# Designing a minibinder for 5-formyltetrahydrofolate cyclo-ligase

The target is 5-formyltetrahydrofolate cyclo-ligase from Suicoccus acidiformans.

Target sequence: MFMDRKKGIRQDCLAKMQAISPADRTHWQRHMSEALLKLLQSRNVQTLALYYGFAPEFETVQLMAYLKESLPDLNFALPRIEPERQMTFRYFNSKADLETVQKHIQQPKATCTEVKPEDIDLMLVPGLAFQRNGWRIGFGGGYYDRFLAKCPQQTLSLVFPPQLYETGYWEGESHDIRIDEILTMTAEGVTLW

Starting binder sequence: SEIDEWIAELKEMKKKVKNPENKEEIEDLIEELEKAKKEGDEDTDPYLYEFYRLLLFVKGSEN

Structure prediction before any mutation:
């Protein structure tokens, strides 16, 4: 039995993400958060779907606090894992809305109001490795790919430079859903692809 | 099997982790994977998701 190429890419990317210096993390997150704010304003986003991210991922609790300062009416929605590998998005206002699943996964409680997919204006999609053309390697559960196949969204990923791989480094599979846009850092600053 | 490989990686990580809560979470996932293997669960996708979420969590909380 041969090793799955995606497994190798996930392990490589996790090592790269863990090696991100605190200075680079702070620099990238600040500038990418500022760029995201401008994007949300220019597109008049009212409901942003995102995720509960912690280092070495993009730290989204800090991001939400930052966005709320400038956009006090912005609604946040976070994913909840449902039976049979389904996923819902639910409105999120504070940590009191969260529950811990399997001791390390944070998600909104079942009592949080479910967001209708058509009411989501933009979805931030998490992942480990990305290509500029929108291919993404996530954590392996296929939750976003299944959700997006059923409920198409405008999608964006916040991608640190170490998570970005050359186009063609792997091939997307038939059920993989490409991310519409990637926000990253380049030598020229924050870049949207 | 991939489950065997994940269990082996978790056992090695448990030796290096200093935070008792992280160690307990690693042990809990090992037990869950051992149960899945014993029961012959052929659908590994949910366990793969949980495995990588835990790896990410531990890597972030140890540093």

Every structure and binding outcome here is a computed prediction, not a measurement.

## 1. L54Q

The first candidate carries L54Q, which appears to impair predicted binding. In the starting design, our first reference, Leu54 sits in the binder's third helix and rests against the target's His104. Glutamine puts a polar amide at that hydrophobic contact, a plausible cost, although the candidate has no reliable pose to inspect. Leu54 stays.

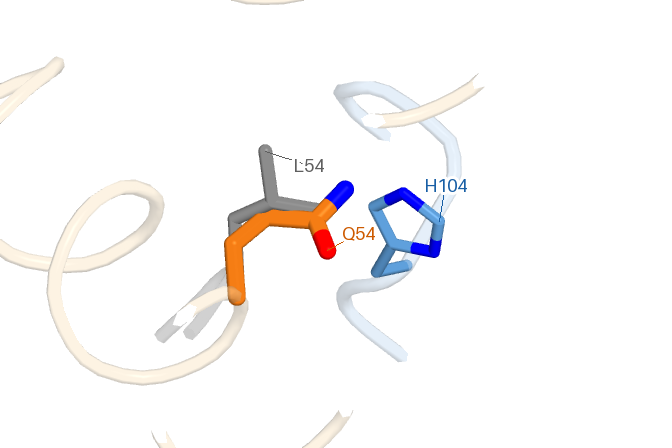
L54Q is shown near the target's His104, with the old side chain gray, the new one orange and target residues blue. Throughout, dashed lines are the polar contacts of just the one model drawn; some don't hold up in repeat predictions, and the text doesn't count them.

## 2. E50D, L56I and G60A

Given E50D, L56I and G60A, the model expects diminished binding. All three lie in the third helix. Glu50 hydrogen-bonds to the target's Gln102, Leu56 nestles among its Phe54, Pro56, Glu57 and Phe139, and Gly60 grazes its Ala55 and Pro56.

Aspartate shortens the reach, isoleucine branches closer to the backbone, and alanine adds a methyl group. With three changes and an uncertain pose, we cannot assign blame. None is kept.

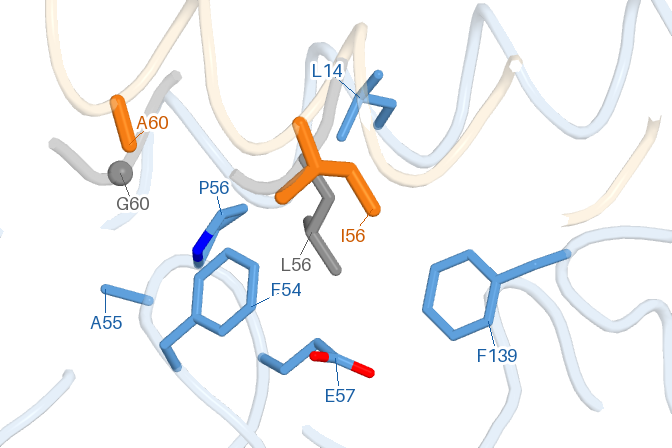
L56I and G60A are shown with the target's Phe54, Ala55, Pro56, Glu57 and Phe139.

## 3. Y49E

The Y49E mutant looks like an improvement in predicted binding. Tyr49, in the third helix, lies against the target's Phe139, Gly141 and Tyr143. Glutamate keeps those contacts and adds hydrogen bonds to the backbone of the target's Gly140 and Gly141.

Glycine-rich loops often expose backbone NH groups that welcome a negative charge, which probably explains the gain. This candidate becomes the reference.

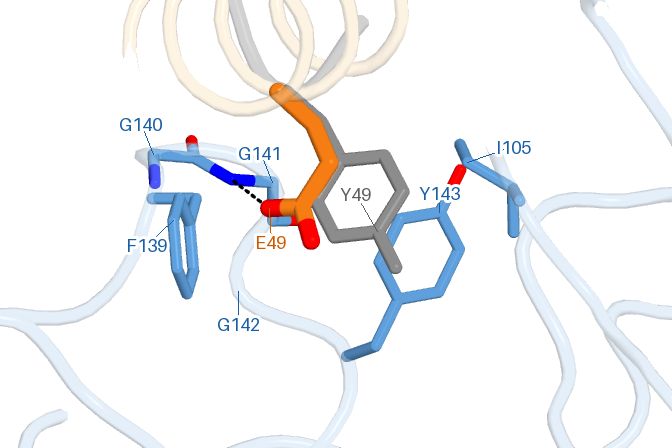
Y49E is shown beside the target's loop from Phe139 to Gly142, and Tyr143.

## 4. L48W, R53F and L56F

In the model, L48W, R53F and L56F together appear to compromise binding severely. In the reference's third helix, Leu48 touches the target's Gly140, while Arg53 forms a salt bridge with its Glu57 and leans on its Phe139. Leu56 meets the target's Leu14, Met17, Pro56, Glu57 and Phe139.

Three aromatic rings may crowd these sites, and phenylalanine cannot form the salt bridge. No dependable pose emerges to separate these explanations, and the reference stands.

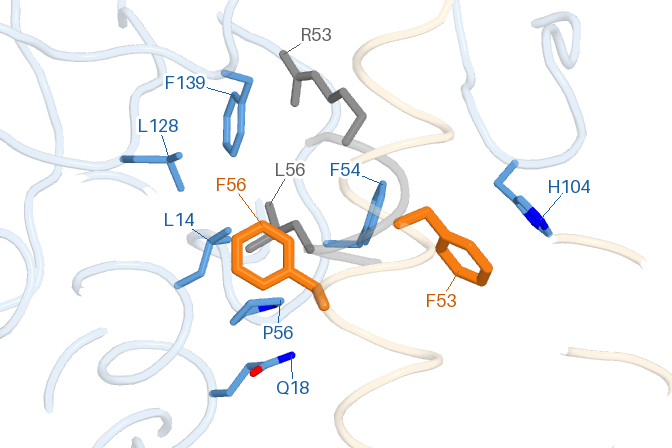
L56F and R53F are shown with target residues including Leu14, Phe54, Pro56 and Phe139.

## 5. R53L

Introduced into the binder, R53L gives a predicted affinity that is sharply reduced. Leucine could in principle replace arginine's packing against the target's Phe139, but it offers no charge to the target's Glu57. The pose is unresolved, yet the result suggests that hydrophobic contact alone is insufficient here. Arg53 stays.

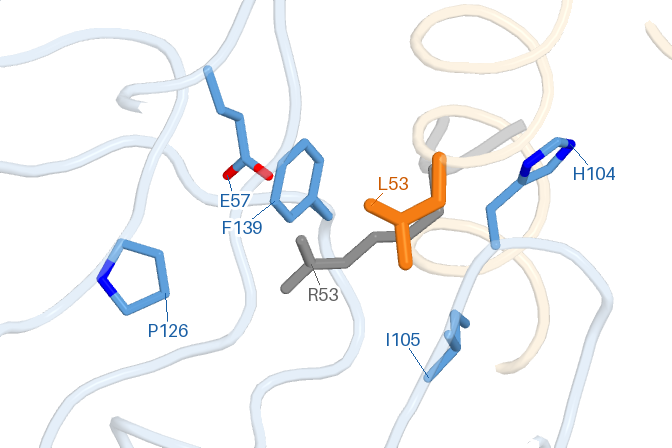
R53L is shown with target residues including Glu57 and Phe139.

## 6. E2K, E50D and L56A

Relative to the reference, the candidate with E2K, E50D and L56A is predicted to bind far worse. Glu2, in the first helix, only brushes the target's Met3, and Glu50 rests against its Gln102. Leu56 reaches across the target patch between Leu14, Pro56 and Phe139.

Alanine would leave much of that space empty, making it a natural suspect. However, a charge reversal and a shortened acid come with it, and the candidate cannot be placed reliably. All three are dropped.

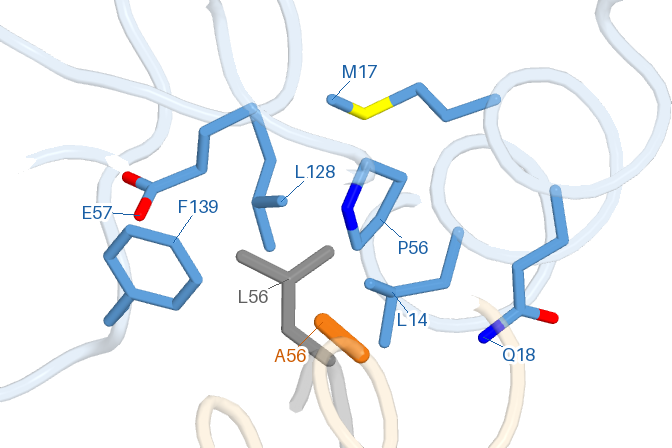
L56A is shown with target residues including Leu14, Met17, Pro56, Glu57 and Phe139.

## 7. R53Q

Next we have R53Q, which appears to weaken modeled binding. Glutamine can hydrogen-bond, but it is shorter than arginine and neutral, so it cannot reproduce the salt bridge to the target's Glu57. Although there is no trustworthy pose, polarity alone seems no substitute for arginine's charge and reach. The reference is unchanged.

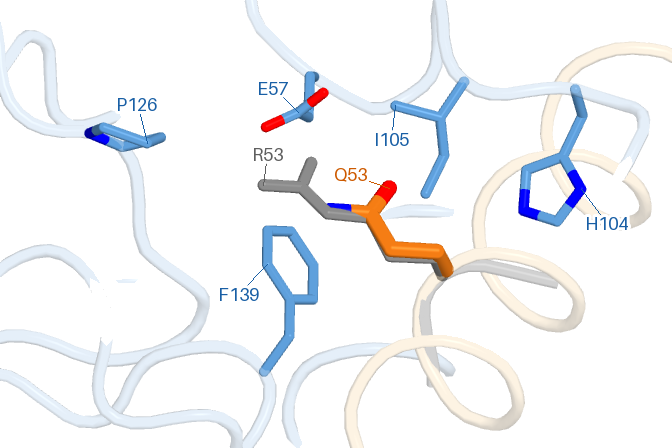
R53Q is shown amid the target's Glu57, His104, Ile105, Pro126 and Phe139.

## 8. K59I

Given K59I, the model expects improved binding. Lys59, near the end of the third helix, touches the target's Leu14 and Gln18 and hydrogen-bonds to the latter. Isoleucine gives up the hydrogen bonding, keeps both packing partners and also reaches the target's Pro56.

Exposed hydrogen bonds compete with water, so covering more nonpolar surface is plausibly the better bargain. Ile59 joins the reference.

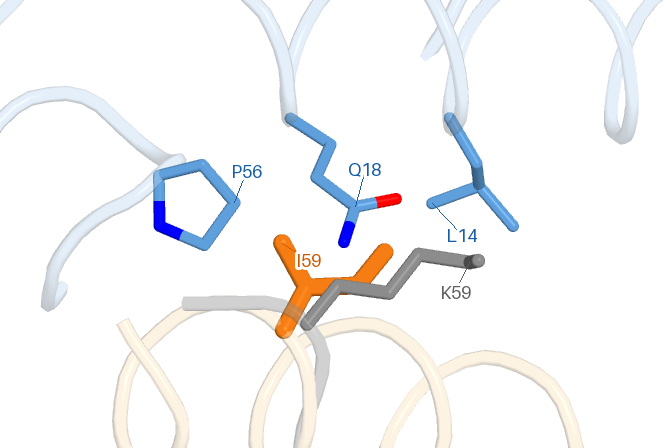
K59I is shown with the target's Leu14, Gln18 and Pro56.

## 9. K38R

The K38R mutant looks like a wash in the prediction. Position 38 is in the second helix, and neither lysine nor arginine makes lasting contact with the target. The positive charge is also conserved, leaving little for the interface to respond to. We keep Lys38.

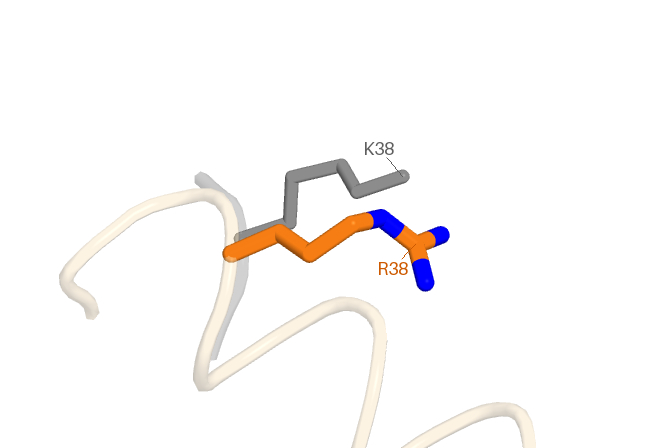
K38R is shown, with no target residue close enough to draw.

## 10. F57Y

In the model, F57Y appears to be neutral. Phe57, in the third helix, lies against the target's Phe54 and His104, and tyrosine does the same. The ring seems to do the work, since the added hydroxyl finds no new partner on the target. The reference retains Phe57.

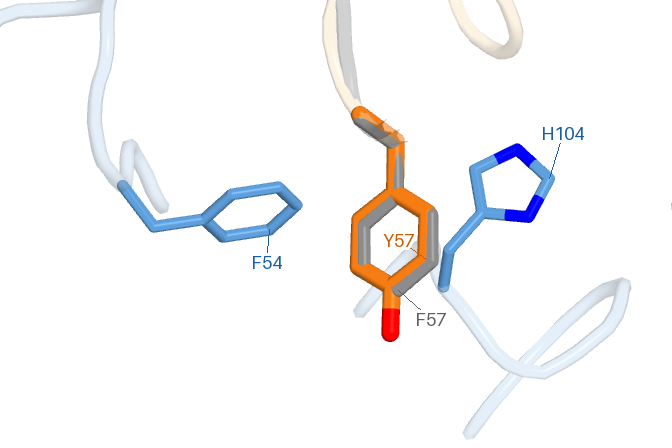
F57Y is shown with the target's Phe54 and His104.

## 11. R53E

Introduced into the binder, R53E gives a predicted affinity that is heavily compromised. In the current reference, Arg53 rests on the target's Phe139, though the salt bridge does not register in this model. Glutamate keeps that contact and adds the target's Ile105, while the binder's Leu56 loses touch with the target's Met17.

Packing changes alone hardly explain so large a loss. A likelier cause is the negative charge placed near the target's Glu57. Arg53 remains.

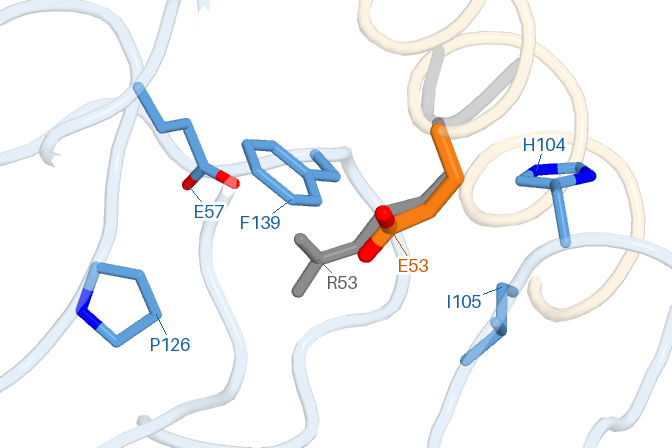
R53E is shown with target residues including Glu57, Ile105 and Phe139.

## 12. L48Q, L54V and F57Y

Relative to the reference, the candidate with L48Q, L54V and F57Y probably binds better, according to the model. Gln48 preserves leucine's contact with the target's Gly140 and adds a hydrogen bond to its backbone. The binder's Glu49 also gains a backbone-to-backbone hydrogen bond with the target's Phe139. Val54, like the leucine it replaces, only skims the target's His104, and Tyr57 keeps the existing ring contacts.

Closer pairing with the glycine-rich loop is an attractive explanation, especially as F57Y alone was neutral. Still, neither L48Q nor L54V is tested by itself, so the credit belongs to the set. All three are carried forward.

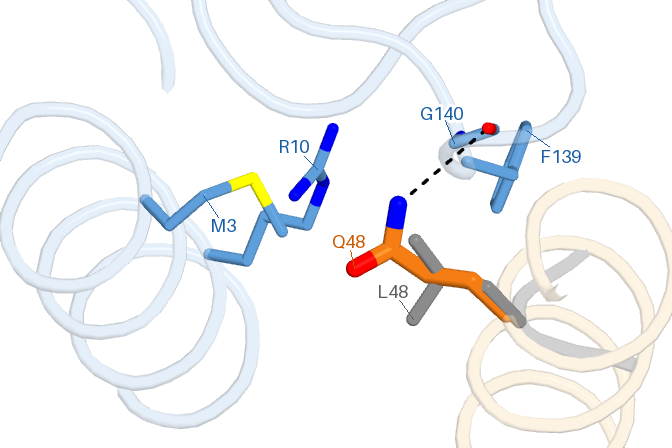
L48Q is shown with the target's Met3, Arg10, Phe139 and Gly140.

## 13. E25I

This candidate carries E25I, which appears to enhance predicted binding. Glu25, in the second helix, touches and hydrogen-bonds to the target's His104. Isoleucine loses that bond but lies against both His104 and the neighboring Lys103. Elsewhere, the binder's Leu56 loses contact with the target's Met17.

A lysine's stem is hydrocarbon, so even a charged target residue can offer useful nonpolar surface, and isoleucine may benefit from it. This candidate is the new reference.

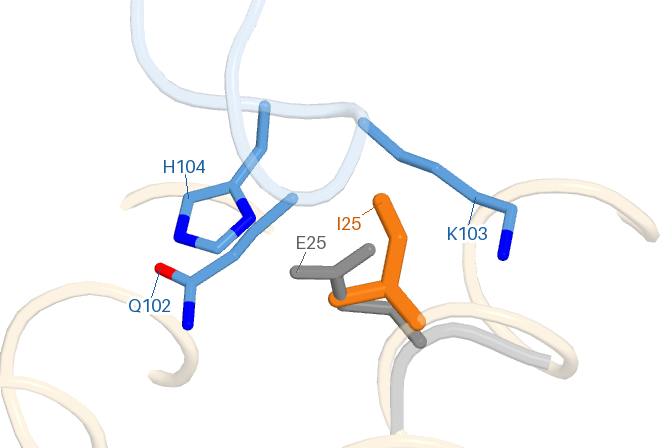
E25I is shown with the target's Gln102, Lys103 and His104.

## 14. E50D

Given E50D alone, the model expects essentially unaltered binding. The shorter aspartate loses Glu50's hydrogen bond to the target's Gln102 and makes only glancing contact. Meanwhile, the binder's Gln48 gains a hydrogen bond to the target's Arg10.

Either the lost bond matters little or the new one compensates. This hints that E50D was not the main problem in candidates 2 and 6, although the background differs. Glu50 stays.

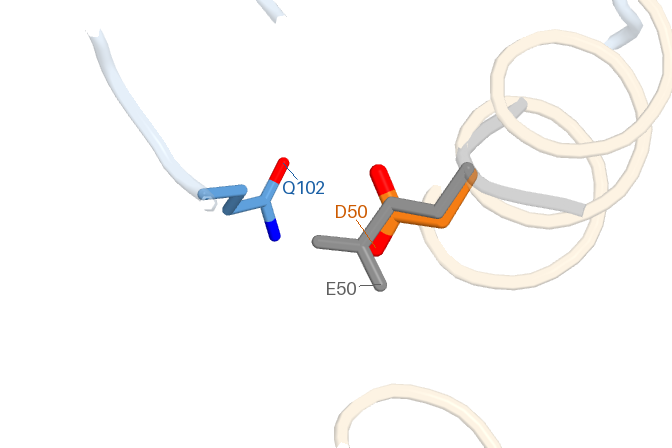
E50D is shown with the target's Gln102.

## 15. E21K

The E21K mutant looks no better or worse in predicted binding. Glu21, in the second helix, is at the fringe of the target's Lys103. Lysine packs against that residue and hydrogen-bonds to its backbone, but also brings like charges together, which may cancel the benefit. It is not adopted.

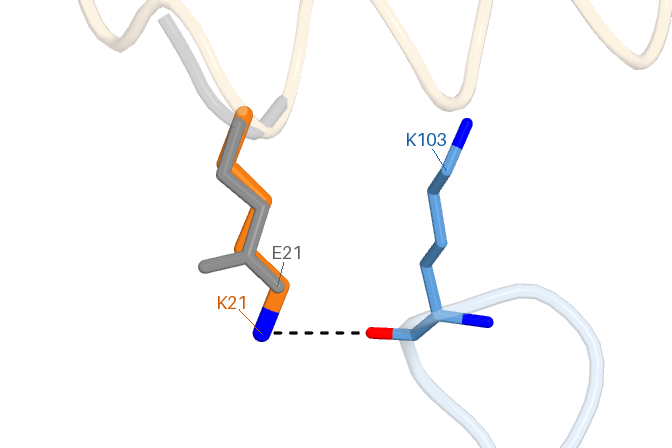
E21K is shown with the target's Lys103.

## What this target wants from a binder

The best design overall is candidate 13, which carries E25I, L48Q, Y49E, L54V, F57Y and K59I. It is predicted to bind far better than the starting design, with a confidently modeled interface.

Final binder sequence: SEIDEWIAELKEMKKKVKNPENKEIIEDLIEELEKAKKEGDEDTDPYQEEFYRVLLYVIGSEN

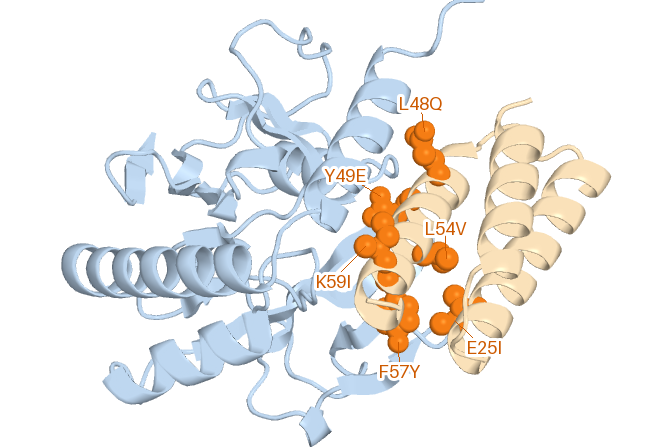
The final complex is shown with the target pale blue, the binder pale orange and the side chains that differ from the start as orange spheres.

The binder's third helix carries most of the interface. The predictions favor arginine at 53, pairing with the target's Glu57 and resting on its Phe139. Beside the target's glycine-rich loop, they favor glutamate at 49 to accept backbone hydrogen bonds. Glutamine at 48 also suits that loop, though it is tested only in combination.

Around this polar center, the predictions favor nonpolar packing: isoleucine at 59 against the target's Leu14, Gln18 and Pro56, and isoleucine at 25 against its Lys103 and His104. Position 57 accepts phenylalanine or tyrosine, and 54 accommodates leucine or valine. Leu56 is worth keeping, since every candidate that changes it fares worse, albeit always alongside other substitutions.

Several contacts persist without being tested. The binder's Tyr52 lies against the target's Arg10, Leu14 and Phe139, and salt bridges link binder Glu5 to target Lys7, Asp28 to Lys103, and Asp43 and Asp45 to Arg85.

The predictions argue against replacing Arg53, especially with leucine or glutamate, against glutamine at 54, and against loading 48, 53 and 56 with aromatic rings all at once. The substitutions tried at 21, 38 and 50 bring no predicted gain on their own.